The starting design is a 91-residue minibinder that sits with two helices and its N-terminal loop against an aminoacyl-tRNA deacylase from Pseudogemmobacter.

Target: MAATRGTDQLTRAGIPFTLHPYDYDPGAEKIGIAAAAALSLDPHLALKSLMVEVDGKPACCVIPSDASLSMKKVAAAFGGKQAAMMLPAKAEKLTGYHTGGISPFGQRRAVPTGFEASVCGAEKVWINAGQRGLLLGIAPGDALAVTGGKAVALIA

Starting design: QEEVEFTPEQVINRLARLLRKAIKAVEEDDLETAVIFLKSFAAAVKRIKRDPELRKAYRENRKRFSSLLRKLPSLNPEKRDRFAKLLKKLR

In silico complex, binder last:
Amino acid sequence: MAATRGTDQLTRAGIPFTLHPYDYDPGAEKIGIAAAAALSLDPHLALKSLMVEVDGKPACCVIPSDASLSMKKVAAAFGGKQAAMMLPAKAEKLTGYHTGGISPFGQRRAVPTGFEASVCGAEKVWINAGQRGLLLGIAPGDALAVTGGKAVALIA
Amino acid sequence: QEEVEFTPEQVINRLARLLRKAIKAVEEDDLETAVIFLKSFAAAVKRIKRDPELRKAYRENRKRFSSLLRKLPSLNPEKRDRFAKLLKKLR
Repeated sequence: MAATRGTDQLTRAGIPFTLHPYDYDPGAEKIGIAAAAALSLDPHLALKSLMVEVDGKPACCVIPSDASLSMKKVAAAFGGKQAAMMLPAKAEKLTGYHTGGISPFGQRRAVPTGFEASVCGAEKVWINAGQRGLLLGIAPGDALAVTGGKAVALIA
Repeated sequence: QEEVEFTPEQVINRLARLLRKAIKAVEEDDLETAVIFLKSFAAAVKRIKRDPELRKAYRENRKRFSSLLRKLPSLNPEKRDRFAKLLKKLR
């Protein structure tokens, strides 16, 4: 069983999850969709974790792999005026994860976290566990509780 | 895929955390997030009832959970019926 800072956080919190390893393709244009396909998951329920900055302050957005962020909605969700994608190198340093393996769980530094509200009603979503080639399946309420996150509108 | 097994104490603490987060969400008038926490609580209780040891631990904490659940419907009249319906499922 693979152990990451993300799975360690969930285990310490008493939160059940399932692990789903897959063959990571570093050449894939849309990494989250490729992961969903490799695991035969609905790409709308396989979520990608995107680091953003809202008025220069870091935040984490967890959205369906088949969706795109609305920077206007992201800014509003975090109480700011302008939002932009965080540069990959900064995201890796801040989270302690590698691009393609960023998890909202167990990040080196806790940041405000938003989950796309339209998928939070599902019984289970799949989110990167904090390692390339590894997703975890989790109830949305547990994901929100452990991250201190909110269900918010984030997608275009 | 493998599931991690948890002690009865860990399972009860997770349930309590979900309810406390739901209460806080209702106090902040964030009823959509509150419903999400309550759905996860309901699903967790349903799984617990399949395991005799966890069912016993849940029963030993029933008063604590009932007290927390009873407070929720009074907090927002516009969505009170939704919360009342969800709470019936949790009993």

In the binder's loop, Q1 and V4 reach target H20 and M1, while F6 lies across target T11, G14, I15 and P16. From helix 1, R14 forms a salt bridge with target D142, R17 meets target A13, and K21 rests on target A145. Helix 2 brings I36, F37 and S40 against the target's surface around G141 and L144.

All structures and outcomes here come from computation, not experiment. Each mutant is compared with its parent, the best design up to that point.

## Mutant 1: F6Q+F37N

With F6Q+F37N, the complex is predicted to form far less readily. In the parent, F6 covers target T11 and G14 to P16, and F37 covers target G141, L144 and A145. The mutant cannot be placed reliably. Swapping both rings for polar amides probably sacrifices nonpolar contact, though their shares cannot be separated.

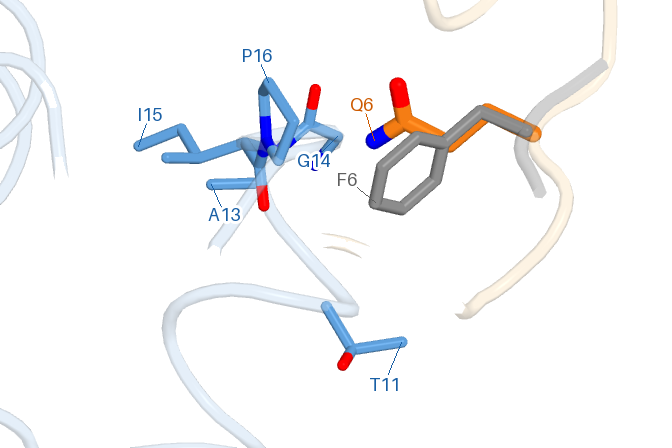
F6Q, laid onto the parent's pose near target T11 and A13 to P16, with the old side chain gray, the new one orange and target residues blue. The close-ups each come from a single predicted structure, whose polar contacts are dashed; the text counts only contacts that most of the models share.

## Mutant 2: R17L+K39R

Modelling of R17L+K39R indicates improved binding. R17 hydrogen-bonds to the backbone of target A13, whereas L17 lies against target A145, a plausible partner for a nonpolar side chain. In helix 2, K39 only grazes target G121 and R39 makes no lasting contact. Binder S40 also loses its hydrogen bond to target G141. Leucine is the easier explanation, but neither mutation is tested alone. Both are carried forward.

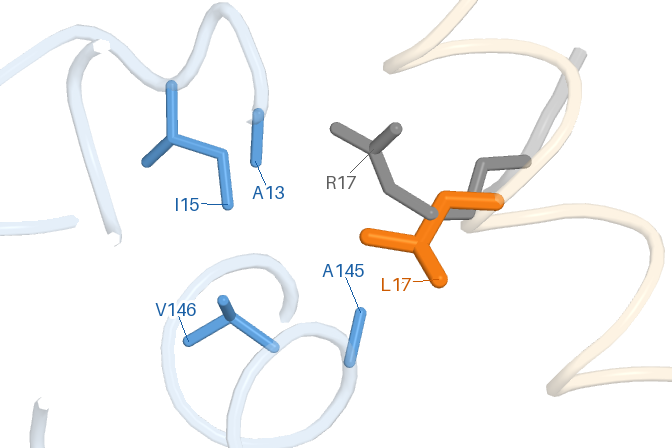
R17L beside target A13, I15, A145 and V146.

## Mutant 3: F6Q+L18H

The predicted affinity of F6Q+L18H trails the parent's by a wide margin. Q6 keeps target P16 and hydrogen-bonds to the G14 backbone, but gives up T11 and I15. In helix 1, H18 contacts target G141 and hydrogen-bonds to D142, both of which L18 only skims. A salt bridge from binder E28 to target K150 disappears. The new hydrogen bonds apparently do not repay what is lost.

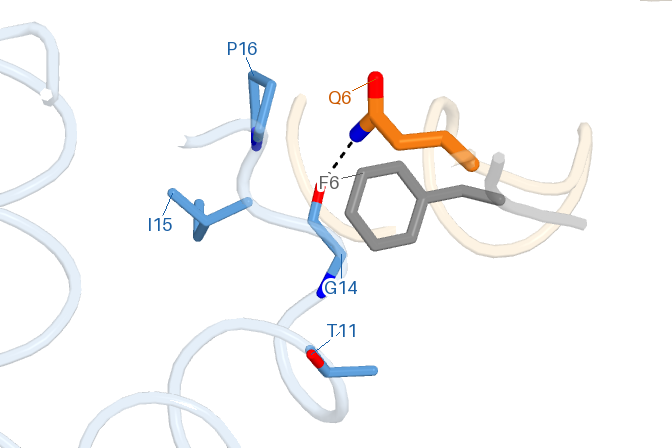
F6Q beside target T11, G14, I15 and P16.

## Mutant 4: F6Q+T33K

The model estimates that F6Q+T33K greatly diminishes binding, and it finds no dependable arrangement for the pair. Besides removing the F6 ring, this mutant replaces T33 in helix 2, which hydrogen-bonds to the backbone of target A151. A long lysine may be unable to mimic that short-range bond, but either mutation could be responsible.

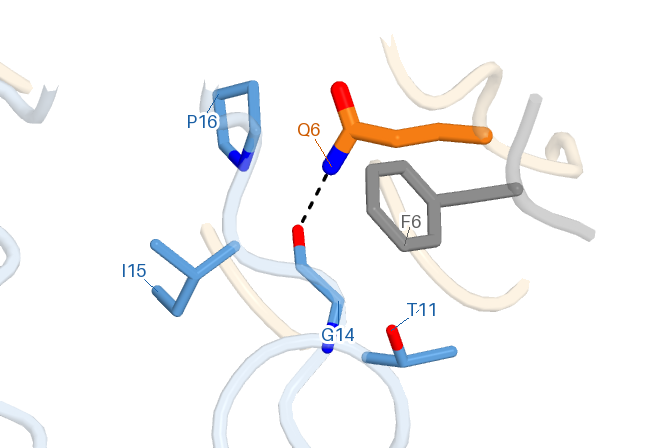
F6Q with target T11 and G14 to P16.

## Mutant 5: S40T

With S40T, the complex is predicted to form more readily. The parent's S40 only brushes target G141 and D142, while T40 settles against G141. Glycine leaves the target helix's backbone exposed, and threonine's extra methyl group probably fills the space above it. S40T joins the parent.

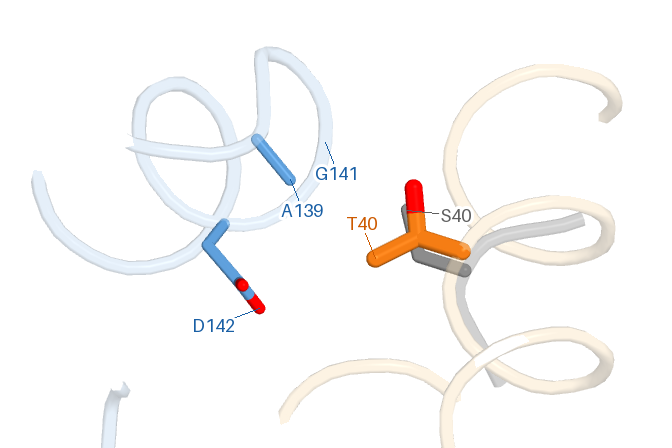
S40T beside target A139, G141 and D142.

## Mutant 6: E2D+L18R

For E2D+L18R, the model reports severely impaired binding and leaves the binder's position uncertain. E2, in the loop, touches target M1, and aspartate keeps its charge on a shorter arm. The larger chemical change is at binder position 18, where arginine may be hard to accommodate despite the nearby target D142.

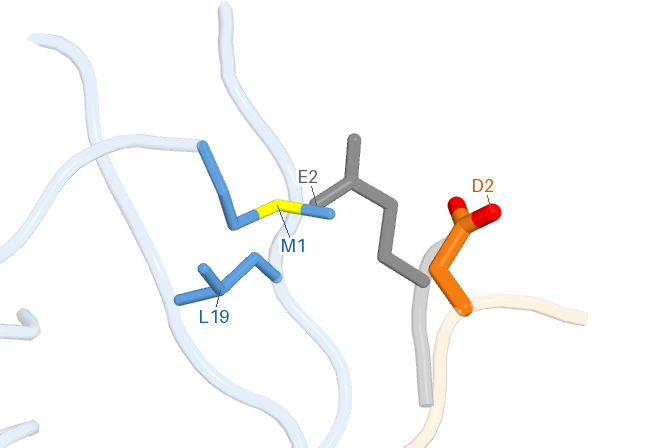
E2D near target M1 and L19.

## Mutant 7: T33F+F37Y

The computed affinity of T33F+F37Y falls far below the parent's. T33 only lightly touches target A151 in this parent, whereas F33 reaches L144, K150 and A151. Y37 keeps all of F37's target partners: G141, L144 and A145. The contacts do not explain the loss, and they show that touching more of the target is no guarantee of a better design.

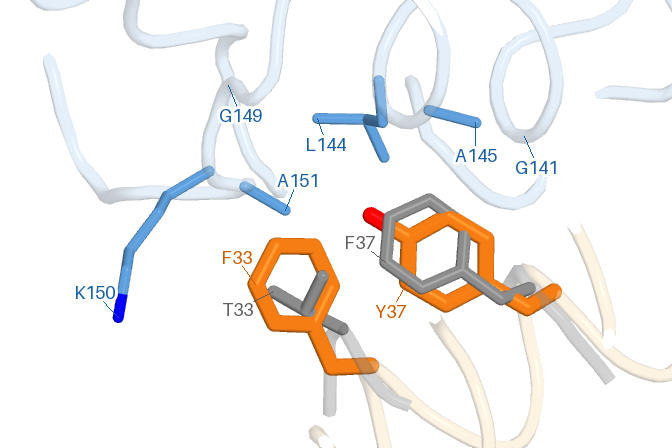
T33F+F37Y with target G141, L144, A145 and G149 to A151.

## Mutant 8: R14D+F37M

R14D+F37M is estimated to weaken binding sharply, with no trustworthy placement on the target. R14 lies along target G14 to P16 and pairs with D142, so aspartate would replace attraction with likely repulsion. Methionine stays nonpolar but lacks the flat face that F37 presents to target G141, L144 and A145. Both changes may contribute.

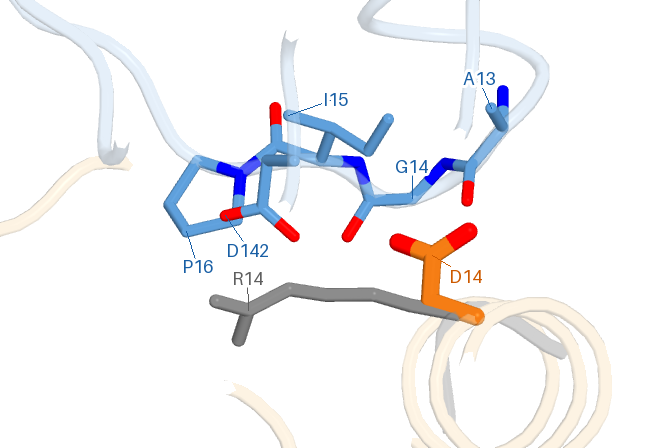
R14D, laid onto the parent's pose near target A13 to P16 and D142.

## Mutant 9: V4W+K21Q

With V4W+K21Q, the modelled complex forms more readily. V4 touches target M1 and F17, yet W4 has no consistent partner. Q21 rests on target A145 just as K21 does. Removing a charge beside that nonpolar surface might help, but the contacts offer no clear reason, and neither mutation can take the credit alone. Both enter the parent.

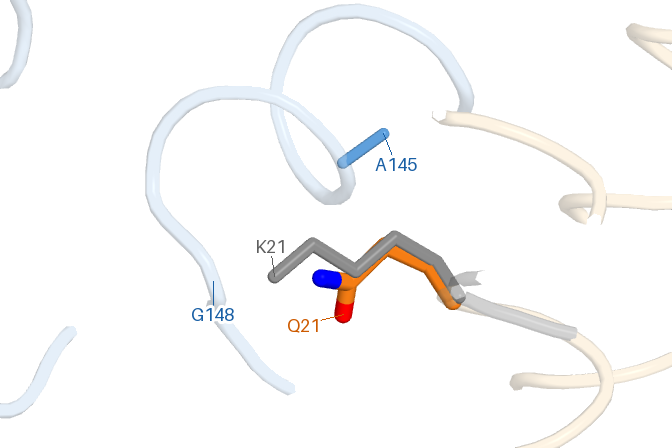
K21Q beside target A145 and G148.

## Mutant 10: F6Y

The model shows essentially unaltered binding for F6Y. Tyrosine keeps phenylalanine's contacts with target T11, G14 and I15, loses P16, and adds a hydrogen bond to the I15 backbone. Either ring seems able to cover this patch, with no net gain from the hydroxyl. The parent retains F6.

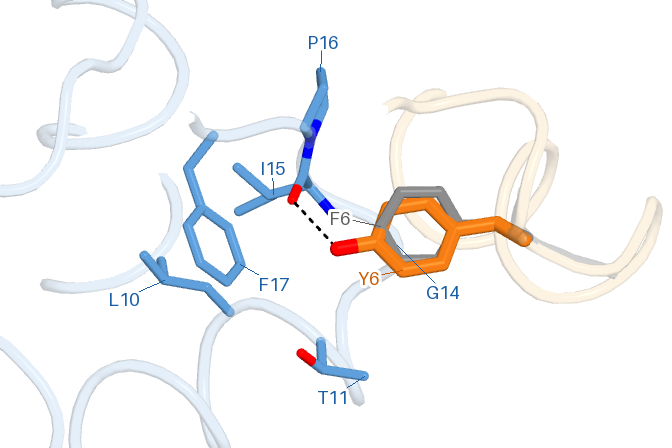
F6Y with target L10, T11 and G14 to F17.

## Mutant 11: L17Y+I36K

The affinity predicted for L17Y+I36K lags far behind the parent's, and the mutant's placement is unreliable. In the parent, L17 lies against target A145 and V146, and I36 against target C120 and L144. These are nonpolar surfaces, so tyrosine may crowd the first, or lysine may bring an unpaired charge to the second.

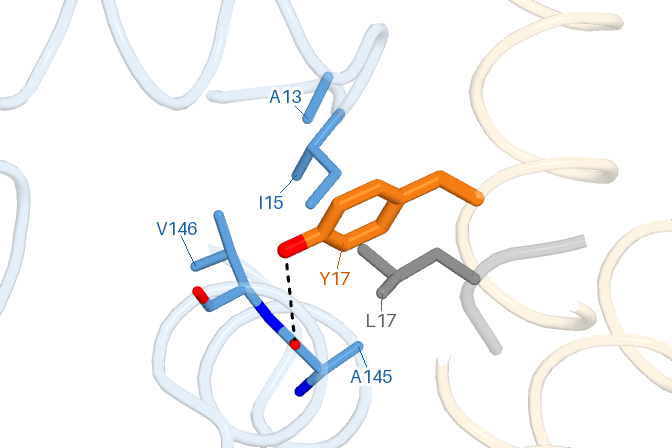
L17Y near target A13, I15, A145 and V146.

## Mutant 12: Q21F

By the model's estimate, Q21F diminishes binding. The ring keeps glutamine's contact with target A145 and adds G148, and binder I36 picks up target P140. However, binder T33 loses the hydrogen bond to the target A151 backbone seen in the parent. The bulkier side chain may nudge the binder out of its preferred seat.

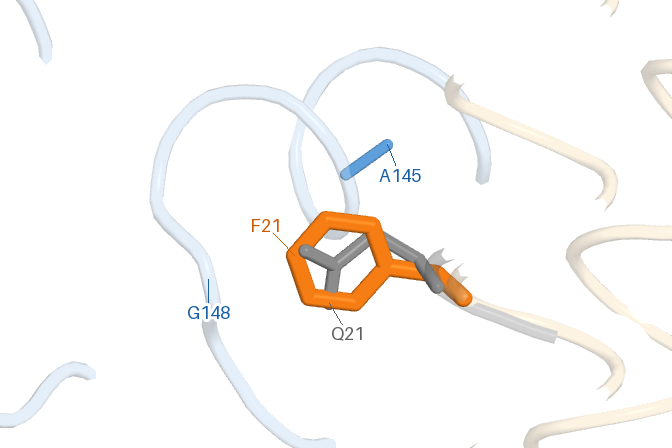
Q21F beside target A145 and G148.

## Mutant 13: Q1M

With Q1M, the complex is expected to form about as readily. Q1 only grazes target T18, whereas the methionine touches target T11 and F17 and makes a backbone-to-backbone hydrogen bond with F17. Chain ends are often mobile, which may be why these contacts bring no clear benefit. Q1 stays.

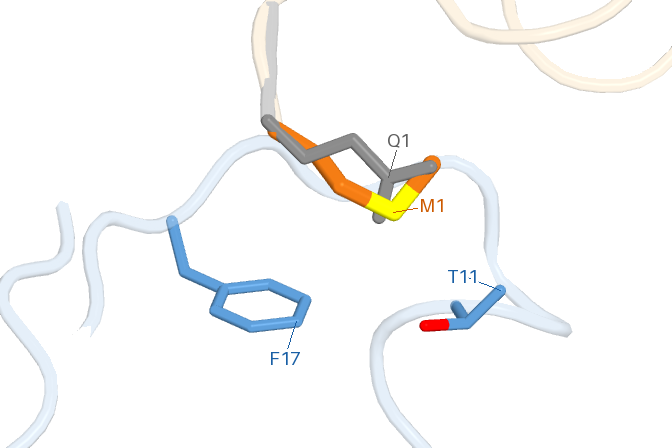
Q1M with target T11 and F17.

## Mutant 14: E2G+T40K

Modelling of E2G+T40K points to heavily impaired binding, without a well-defined complex. E2 makes only glancing contact with target P16 in this parent, while T40 sits directly against target G141. Lysine is plausibly too long for that close approach, although glycine could also loosen the binder's loop.

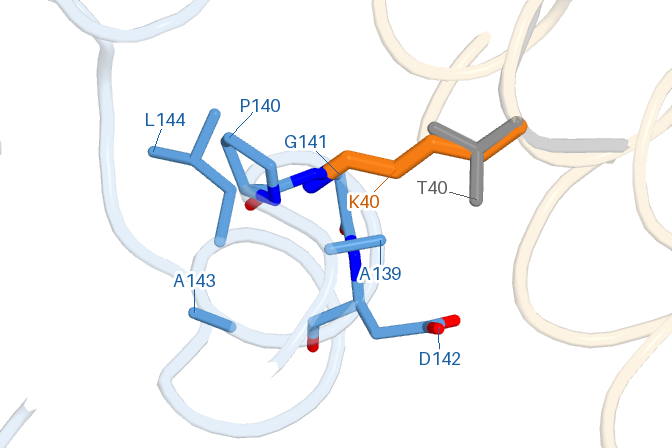
T40K, laid onto the parent's pose near target A139 to L144.

## Mutant 15: F6E

The computed affinity of F6E trails the parent's. Of phenylalanine's four target partners, glutamate keeps only P16. Binder Q10 gains contact with target G14 as binder R14 loses it. Alongside the tolerated tyrosine and the unfavorable glutamine-containing mutants, this single change suggests that the patch prefers a broad ring to a flexible polar side chain.

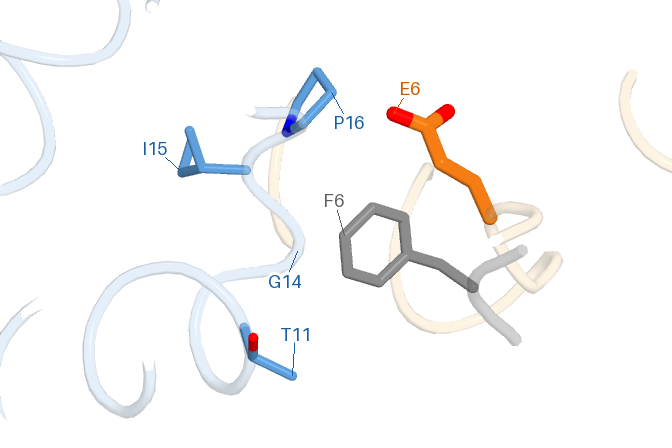
F6E beside target T11, G14, I15 and P16.

## Mutant 16: L18A

The model estimates that L18A greatly reduces binding. L18 only skims target G141, D142 and A145, and alanine makes no stable contact. Binder W4 and Q21 gain interactions, but binder F37 loses target G141, and the bridge from binder E28 to target K150 breaks. Leucine may brace the binder's two helices, which would also fit the poor predictions for mutants carrying histidine or arginine here.

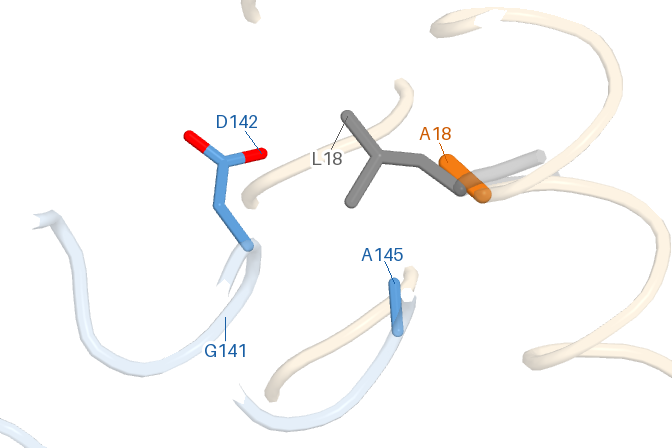
L18A near target G141, D142 and A145.

## The final design

The best design overall carries V4W+R17L+K21Q+K39R+S40T. It is predicted to bind far better than the start, and its interface is modelled with confidence.

Final design: QEEWEFTPEQVINRLALLLRQAIKAVEEDDLETAVIFLRTFAAAVKRIKRDPELRKAYRENRKRFSSLLRKLPSLNPEKRDRFAKLLKKLR

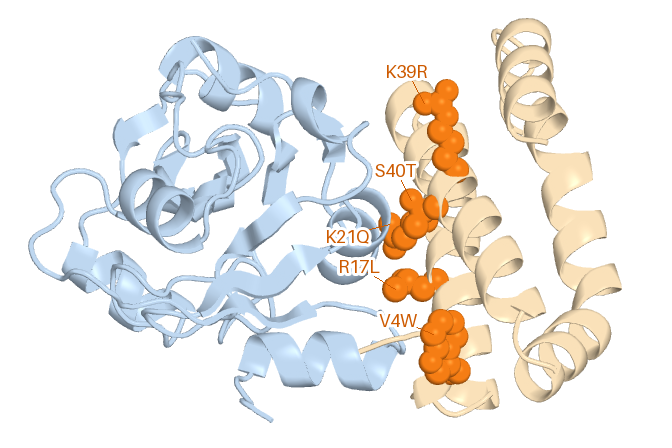
The final complex, with the target pale blue, the binder pale orange and side chains that differ from the start shown as orange spheres.

The predictions favor a binder that covers two largely nonpolar areas of this target. The patch formed by target T11 and G14 to P16 suits phenylalanine or tyrosine at binder position 6. The surface around target G141 to V146 suits binder L17, I36 and F37, with a compact threonine at 40 and leucine kept at 18. Support for positions 17, 36 and 37 comes only from contacts and paired mutations.

Polar interactions frame these areas: binder R14 and E28 pair with target D142 and K150, while binder Q10 and T33 hydrogen-bond to the backbone of target T11 and A151. At binder position 21, glutamine is favored over phenylalanine.

The predictions argue against shrinking L18 or replacing the ring at 6 with a flexible polar side chain. More tentatively, they argue against new charges at binder positions 18, 33, 36 and 40, and against reversing the charge at 14.